# A nanobody against a phospholipase D-like domain

The binder covers a patch of a phospholipase D-like domain-containing protein where a helix lies beside several strands and a loop. The helix offers hydrophobic side chains among polar and acidic ones, while the strands and loop add a tryptophan, amides and further carboxylates. All structures and binding effects described here come from computation, and none has been checked by experiment.

Target sequence: MSRGRRIDDILQPLTRQSYQYFLGNGLHTLGLLGWILSQTGRADVWVSTFSTSDAFCSGFLNLRKKGLIEKASLVADLKASRKTMQLAKLMSSCFDNVYLAQNHSKIVLVQNERWTVSVISSQNQTYGDRAECTMVTTSQQAFLDLYTGLDKIIKKSVDLNGLFERVASKDRGRGEAHDDSGGDFRPFGY

Starting nanobody (VHH): DVQLVESGGGLVQPGGSLRLSCAYSGSIYLVYNTDWYRQAPGKERELVAGIGEGSGGYADSTNYADSVKGRFTISRDSAKNTVYLQMNSLKPEDTAVYYCNAGVLRHFERYDYWGQGTQVTVSS

The two are predicted to dock like this:
Amino acid sequence: MSRGRRIDDILQPLTRQSYQYFLGNGLHTLGLLGWILSQTGRADVWVSTFSTSDAFCSGFLNLRKKGLIEKASLVADLKASRKTMQLAKLMSSCFDNVYLAQNHSKIVLVQNERWTVSVISSQNQTYGDRAECTMVTTSQQAFLDLYTGLDKIIKKSVDLNGLFERVASKDRGRGEAHDDSGGDFRPFGY
Amino acid sequence: DVQLVESGGGLVQPGGSLRLSCAYSGSIYLVYNTDWYRQAPGKERELVAGIGEGSGGYADSTNYADSVKGRFTISRDSAKNTVYLQMNSLKPEDTAVYYCNAGVLRHFERYDYWGQGTQVTVSS
């Protein structure tokens, strides 16, 4: 099996470098996540992105089926809501929580008992053939700062988990009625 | 689960010193803050000192109650999963049970844990 350019040729093992950077082509966030999890083992994963794709979600689900992901959450932008709803069944298989917010950040957080890993990238979880900037760090301070920012974003977001359940009910026939009209989405409170 | 164990309390004369320890064990994940509280008989539990993960390029952030500033120093040893409270120039009014509290980030949630306490007695 060939993987083209290897991440090991671009980045050092997480134990060797607390902060690493890459500017260029060919370092894709899904592959990077798999590479991180191969070193950390099973972990919680938080993904924040503007939008996502079938390919990213299918690859993420594969990592989950391999037992590498404990809890998973997604934060996507409000402008990506239609695309997110079109992928509702796949999203619910990938993520325990899905939120929509005013969000242009592109980060991945990975945590377990031994590791805190943060990825900041210019890359969305969609197709692209551009040079992208990526930072990977094991700093606990960086992780906490980014988590705190995500937590604030999530508190002002629309929680889609209940909506995914209502959509699944409709697909099975005359289950529970659901009214998507109006602005009754609930943001997280403070 | 996370367990906190305090130690280092005891009986000491006024002007003396003690070092308290708070050791974490269990499913720790990330401890973002550790506080020492104390409670004297008949009084409410009060914050004494706290230490947290630094933000924006700082290693640690510390704070102290006015009554202990200059006498007490909080520090941590991350390799040992332990936070220390160095108490110098102890006074009878420092007599209390001292409790450790830890804020833990686990599974994208914040949790608080408490130790059982350690007695500090300052008397002649």
């Amino acid at each position: 099996m060939s993987r083209g350019r290897r991440i090991d040729d671009i980045l050092q093992p997480l134990t060797r470098q607390s902060y690493q950077y890459f500017l260029g082509n060919g370092l894709h966030t899904l592959g990077l996540l798999g590479w991180i999890l191969s070193q950390t083992g099973r972990a919680d994963v938080w993904v924040s992105t503007f939008s996502t794709s079938d390919a990213f979600c299918s690859g993420f689900l594969n990592l989950r089926k391999k037992g590498l992901i404990e809890k998973a959450s997604l934060v996507a932008d409000l402008k990506a809501s239609r695309k997110t709803m079109q992928l509702a069944k796949l999203m619910s298989s990938c993520f325990d929580n899905v939120y929509l917010a005013q969000n242009h950040s592109k980060i991945v957080l990975v945590q377990n008992e031994r590791w805190t890993v943060s990825v900041i990238s210019s890359q969305n979880q969609t197709y692209g053939d551009r040079a992208e900037c990526t930072m990977v760090t094991t700093s606990q301070q960086a992780f906490l700062d980014l988590y705190t920012g995500l937590d604030k974003i999530i508190k002002k977001s629309v929680d889609l988990n209940g909506l995914f359940e209502r959509v699944a009910s409709k697909d099975r026939g005359r289950g529970e009625a659901h009214d998507d009209s109006g602005g009754d989405f609930r943001p997280f409170g403070y | 689960d996370v367990q906190l164990v305090e130690s280092g309390g005891g009986l000491v004369q006024p002007g003396g010193s003690l070092r308290l320890s708070c050791a974490y064990s269990g499913s720790i994940y990330l401890v973002y803050n550790t506080d020492w509280y104390r409670q004297a008989p008949g009084k409410e539990r009060e914050l004494v000192a706290g230490i947290g993960e630094g933000s924006g390029g700082y290693a640690d952030s510390t704070n102290y109650a006015d009554s202990v500033k200059g006498r007490f120093t909080i520090s941590r040893d991350s390799a040992k999963n332990t936070v220390y409270l160095q108490m110098n120039s102890l006074k009878p009014e420092d007599t209390a049970v001292y409790y450790c509290n830890a804020g833990v980030l686990r599974h994208f949630e914040r949790y608080d844990y408490w130790g059982q306490g350690t007695q500090v007695t300052v008397s002649s």

Numbering runs sequentially along each chain and follows no antibody scheme. The nanobody's CDR1 reaches the target's Q111 to E113, along with Q140 and L144 on the helix. CDR2 follows the helix from Q141 to D145, and CDR3 spans the helix and strands around Y147 and W46. All mutations are in the binder, and each mutant is built on and compared with the best design so far, initially the starting sequence.

## The helix and its neighboring strands

The first mutant combines E to D at position 53 with F to V at position 108, and it is a far poorer predicted binder. In the starting design, E53 rests against the target's L144, while F108 packs on W46 and Y147 and hydrogen-bonds to Y147 through the backbone. Both replacements are shorter and may fall short of these partners, but the mutant has no reliable pose in which to check.

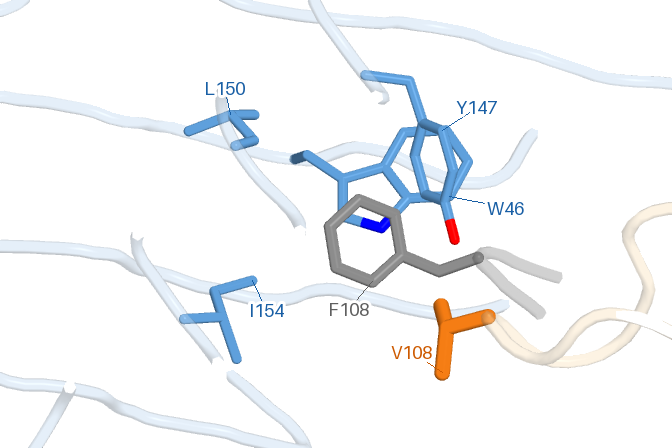
F to V at position 108, overlaid on the earlier pose near W46 and Y147, with the old side chain gray, the new one orange and target residues blue. These views use one predicted model apiece and draw its polar contacts as dashes; the description keeps to bonds found in a majority of the models.

G to R at position 52 makes essentially no difference in silico. Neither residue keeps a steady contact with the target, which probably explains why so large a side chain is tolerated. The glycine stays.

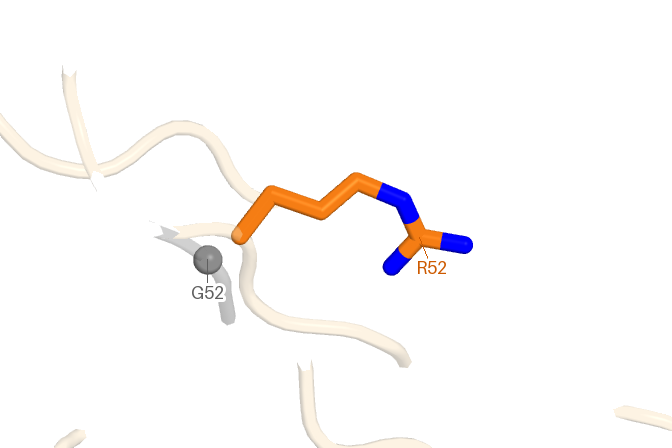
G to R at position 52, with no target residue close enough to draw.

Pairing G to R at position 52 with S to H at position 55 is disfavored by the calculation. The original S55 hydrogen-bonds to the target's D145, and the mutant cannot be placed with confidence. Since R52 alone is neutral, the difficulty appears to come from adding histidine in this particular loop context.

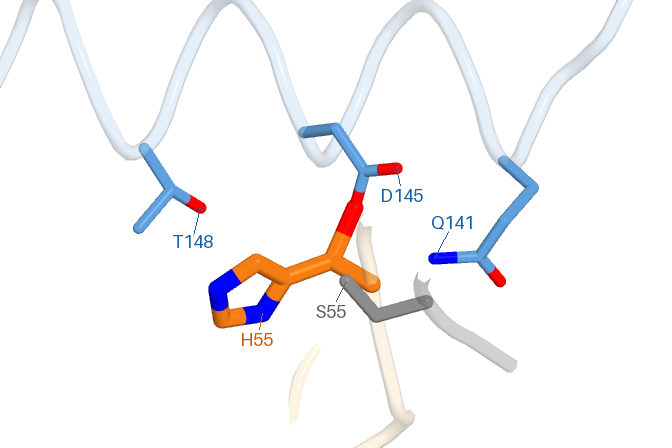
S to H at position 55, near the target's Q141, D145 and T148.

## The CDR1 edge and the aromatic patch

With Y to T at position 29 and G to S at position 54, the binder underperforms in silico. Y29 lies across the target's Q111, N112 and E113, whereas G54 only grazes Q141. Threonine would cover less surface and serine could restrict the loop, but the new pose is uncertain and the effects cannot be separated.

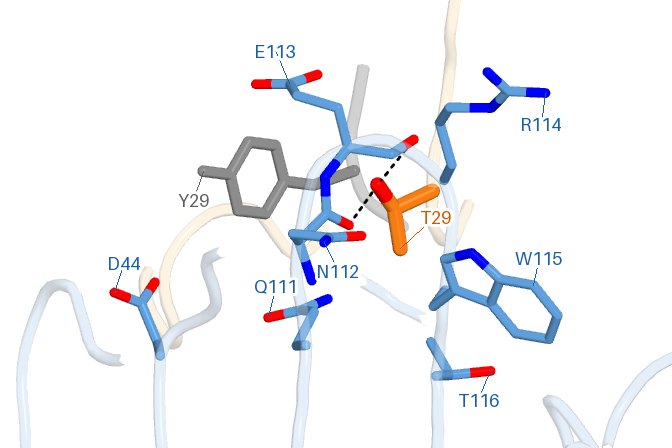
Y to T at position 29, beside the target's Q111, N112 and E113.

The modelled interface deteriorates sharply with L to S at position 30 and R to L at position 106. L30 packs against the target's Q140 and L144, a hydrophobic fit that a small polar serine is unlikely to reproduce. R106 only brushes Q111, yet its loss may also contribute. No dependable pose emerges.

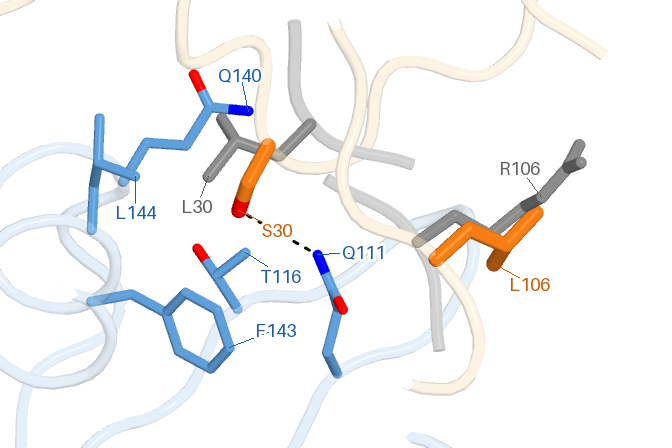
L to S at position 30 and R to L at position 106, with the target's Q111, Q140, F143 and L144.

On its own, F to L at position 108 is predicted to be harmful. Leucine preserves the hydrophobic character, but the model no longer settles on a binding arrangement. The target's W46 and Y147 seem to call for the broad, flat surface of a ring.

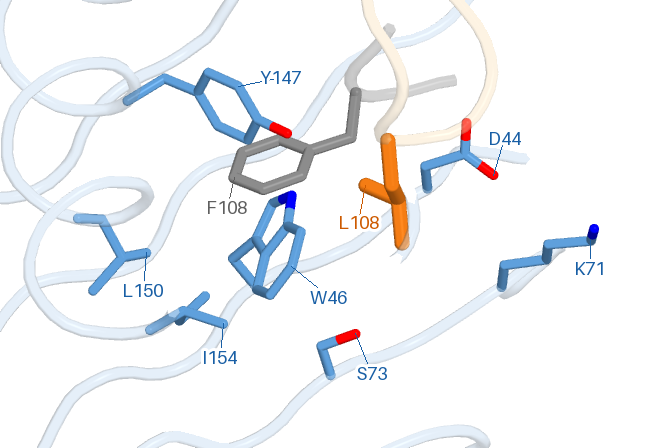
F to L at position 108, near the target's W46 and Y147.

Y to M at position 29, together with G to I at position 56, gives a poorer predicted binder with no clear pose. The mutant gives up the ring lying on the target's Q111 to E113, and adds bulk where G56 makes a backbone hydrogen bond to D145. Either change could be responsible.

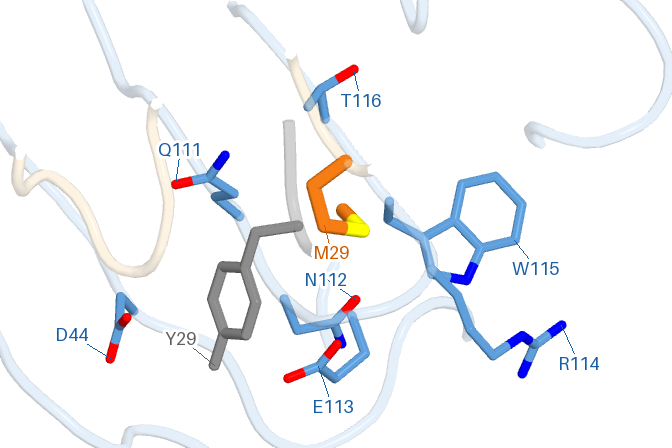
Y to M at position 29, beside the target's Q111, N112 and E113.

The calculation strongly disfavors R to N at position 110. The arginine lies along the target's Y147 and hydrogen-bonds to T148, whereas the mutant's placement is unresolved. Asparagine can also form hydrogen bonds, but probably lacks the reach and the positively charged group that suit a tyrosine ring.

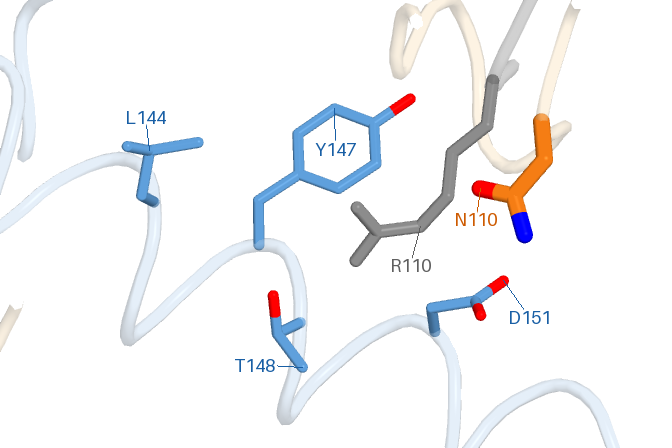
R to N at position 110, near the target's Y147, T148 and D151.

A mutant carrying Y to G at position 29 and F to I at position 108 underperforms badly in silico. It removes the rings that meet the target at Q111 to E113 and at W46 and Y147, and it yields no trustworthy pose. The result fits the earlier leucine mutant at 108, although the glycine may share the blame.

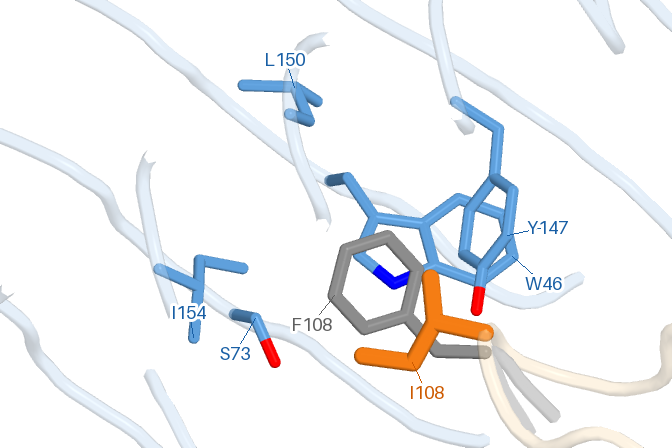
F to I at position 108, superimposed on the earlier pose near the target's W46 and Y147.

E to F at position 53 with R to E at position 110 is predicted to be very harmful. The original contacts, with the target's L144 and with Y147 and T148 respectively, cannot be followed into a reliable model. Reversing the charge at 110 beside an acidic helix is a plausible cause, and the phenylalanine's own effect remains unknown.

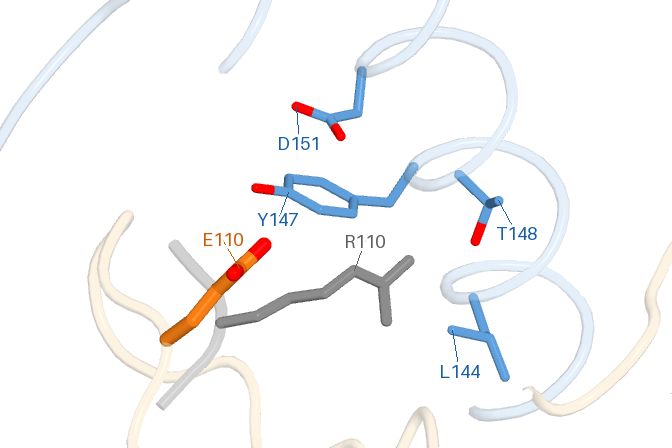
R to E at position 110, near the target's Y147, T148 and D151.

F to A at position 108 plus E to Y at position 109 makes a much poorer predicted binder, whose position on the target is unclear. Alanine leaves little to pack against the target's W46 and Y147. A ring at 109, where glutamate only skims Y147, apparently cannot make up the loss.

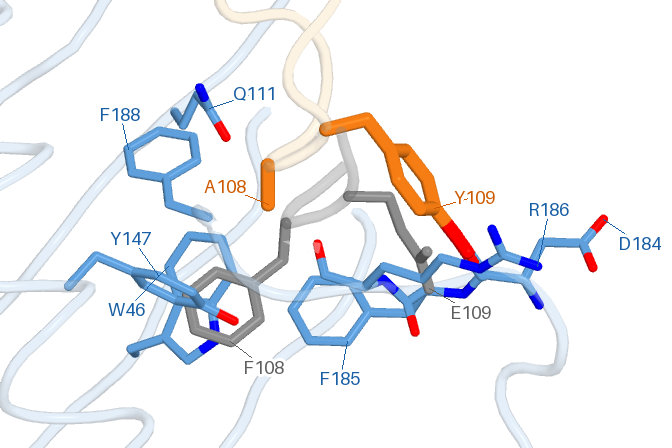
F to A at position 108 and E to Y at position 109, with the target's W46, Q111 and Y147.

## CDR2 at the start of the helix

Combining G to R at position 52 with G to V at position 56 outperforms the starting design in silico. V56 keeps the backbone hydrogen bond to the target's D145 and adds packing on Q141 and A142, while the binder's E53 now also meets Q141. R52 still has no steady partner and was neutral alone, so valine is the likelier source of the gain, presumably by covering surface that glycine leaves bare. Both mutations enter the best design so far.

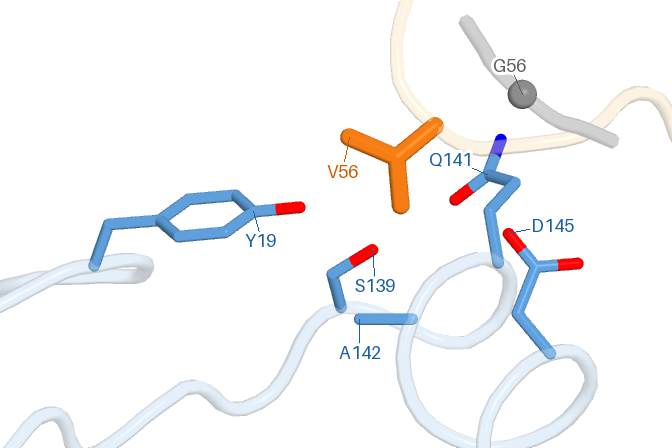
G to V at position 56, with the old binder overlaid on the new pose near the target's Q141, A142 and D145.

## CDR3 around Q111 and D44

R to T at position 106 is disfavored by the calculation. The faint contact with the target's Q111 disappears, as does the backbone hydrogen bond from the binder's V56 to D145 in another loop. Arginine may help set the overall seating, since its direct contact explains little, and it is retained.

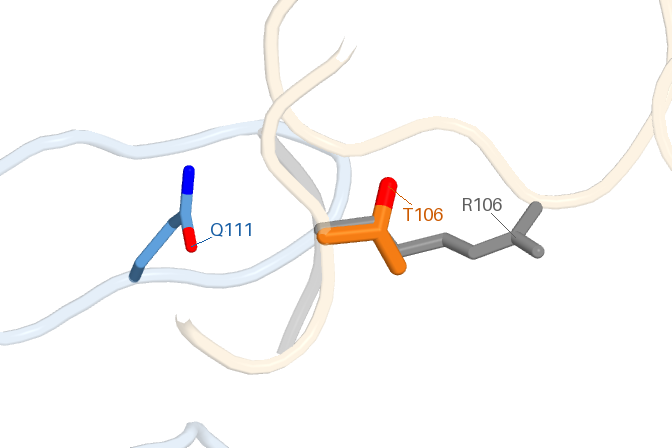
R to T at position 106, beside the target's Q111.

With L to T at position 105, the modelled interface deteriorates severely and no convincing pose remains. L105 packs on the target's F143 and Y147 and makes a backbone hydrogen bond to Q111. A shorter, polar threonine probably fills this hydrophobic spot poorly.

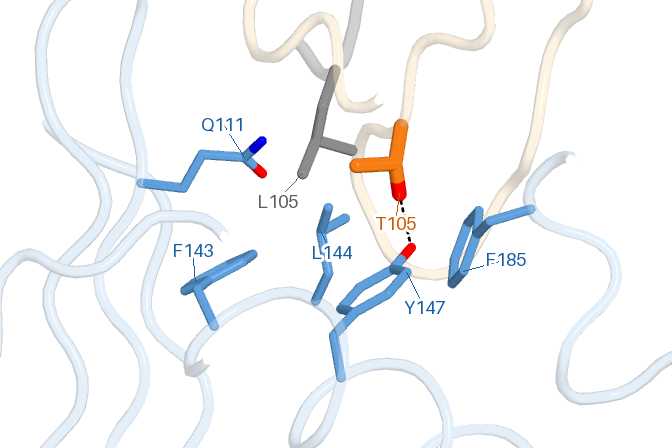
L to T at position 105, near the target's Q111, F143 and Y147.

D to N at position 112 is predicted to be helpful and is carried forward. The aspartate has no steady target contact, and the asparagine only grazes the target's H178, but the binder's H107 gains a backbone hydrogen bond to D44. Removing a negative charge near an acidic surface may help, although the contacts do not establish the cause.

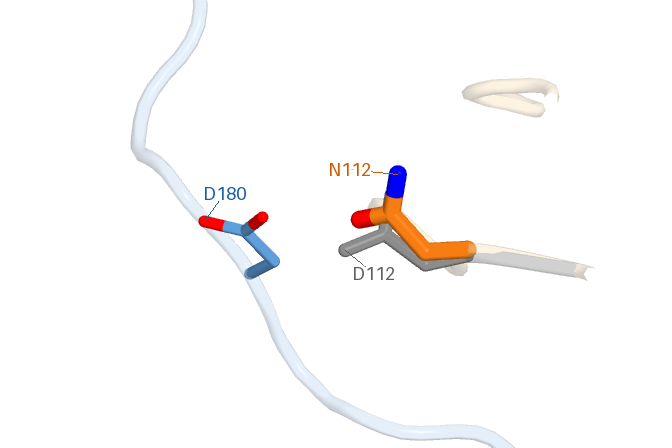
D to N at position 112, with the old binder overlaid on the new pose near the target's D180.

## CDR2 along Q140 to D145

The modelled interface improves with E to L at position 53 and S to H at position 55, and both are kept. L53 retains glutamate's packing on the target's Q141 and L144 and extends it to Q140, plausibly suiting this surface better than a carboxylate. H55 preserves serine's backbone hydrogen bond to Q141 and its hydrogen bond to D145, and also packs against D145. Neither mutation is tested alone, and the earlier setback with H55 suggests that its value depends on its neighbors.

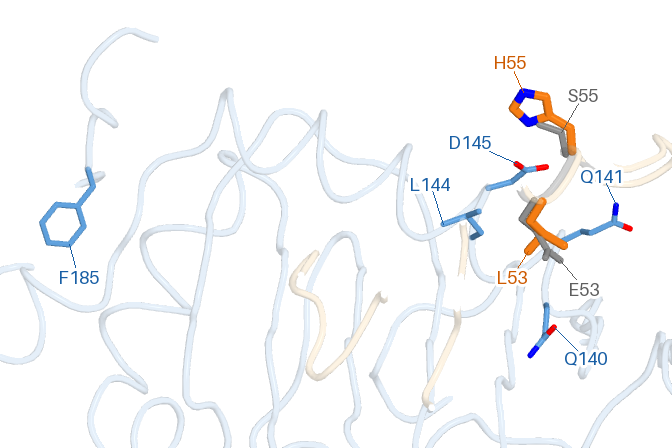
E to L at position 53 and S to H at position 55, against the target's Q140, Q141, L144 and D145.

## What the target asks of a binder

The best design overall carries R52, L53, H55, V56 and N112. It is a far better predicted binder than the starting nanobody, and its interface is modelled with confidence.

Final sequence: DVQLVESGGGLVQPGGSLRLSCAYSGSIYLVYNTDWYRQAPGKERELVAGIRLGHVGYADSTNYADSVKGRFTISRDSAKNTVYLQMNSLKPEDTAVYYCNAGVLRHFERYNYWGQGTQVTVSS

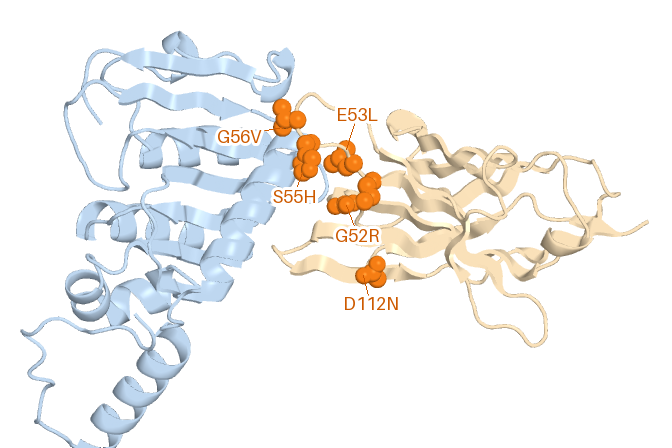
The final complex, with the target pale blue, the binder pale orange and side chains that differ from the start as orange spheres.

The predictions favor a CDR3 with leucine at 105 against the target's F143 and Y147, an aromatic ring at 108 against W46 and Y147, and arginine at 110 reaching Y147 and T148. They also favor keeping R106 and having a neutral amide at binder position 112. The binder's H107 supplies hydrogen bonds to D44, though it is never varied.

Along the helix, the calculations favor the combination of hydrophobic L53 and V56, covering the target's Q140 to A142 and L144, with H55 hydrogen-bonding to D145. Y29 and L30 in CDR1 appear worth keeping, although they are changed only alongside other positions. The changes to avoid, on this computed evidence, are shortening the side chains at 105, 108 and 110, giving up the ring at 108, and removing or reversing the positive charge at 110.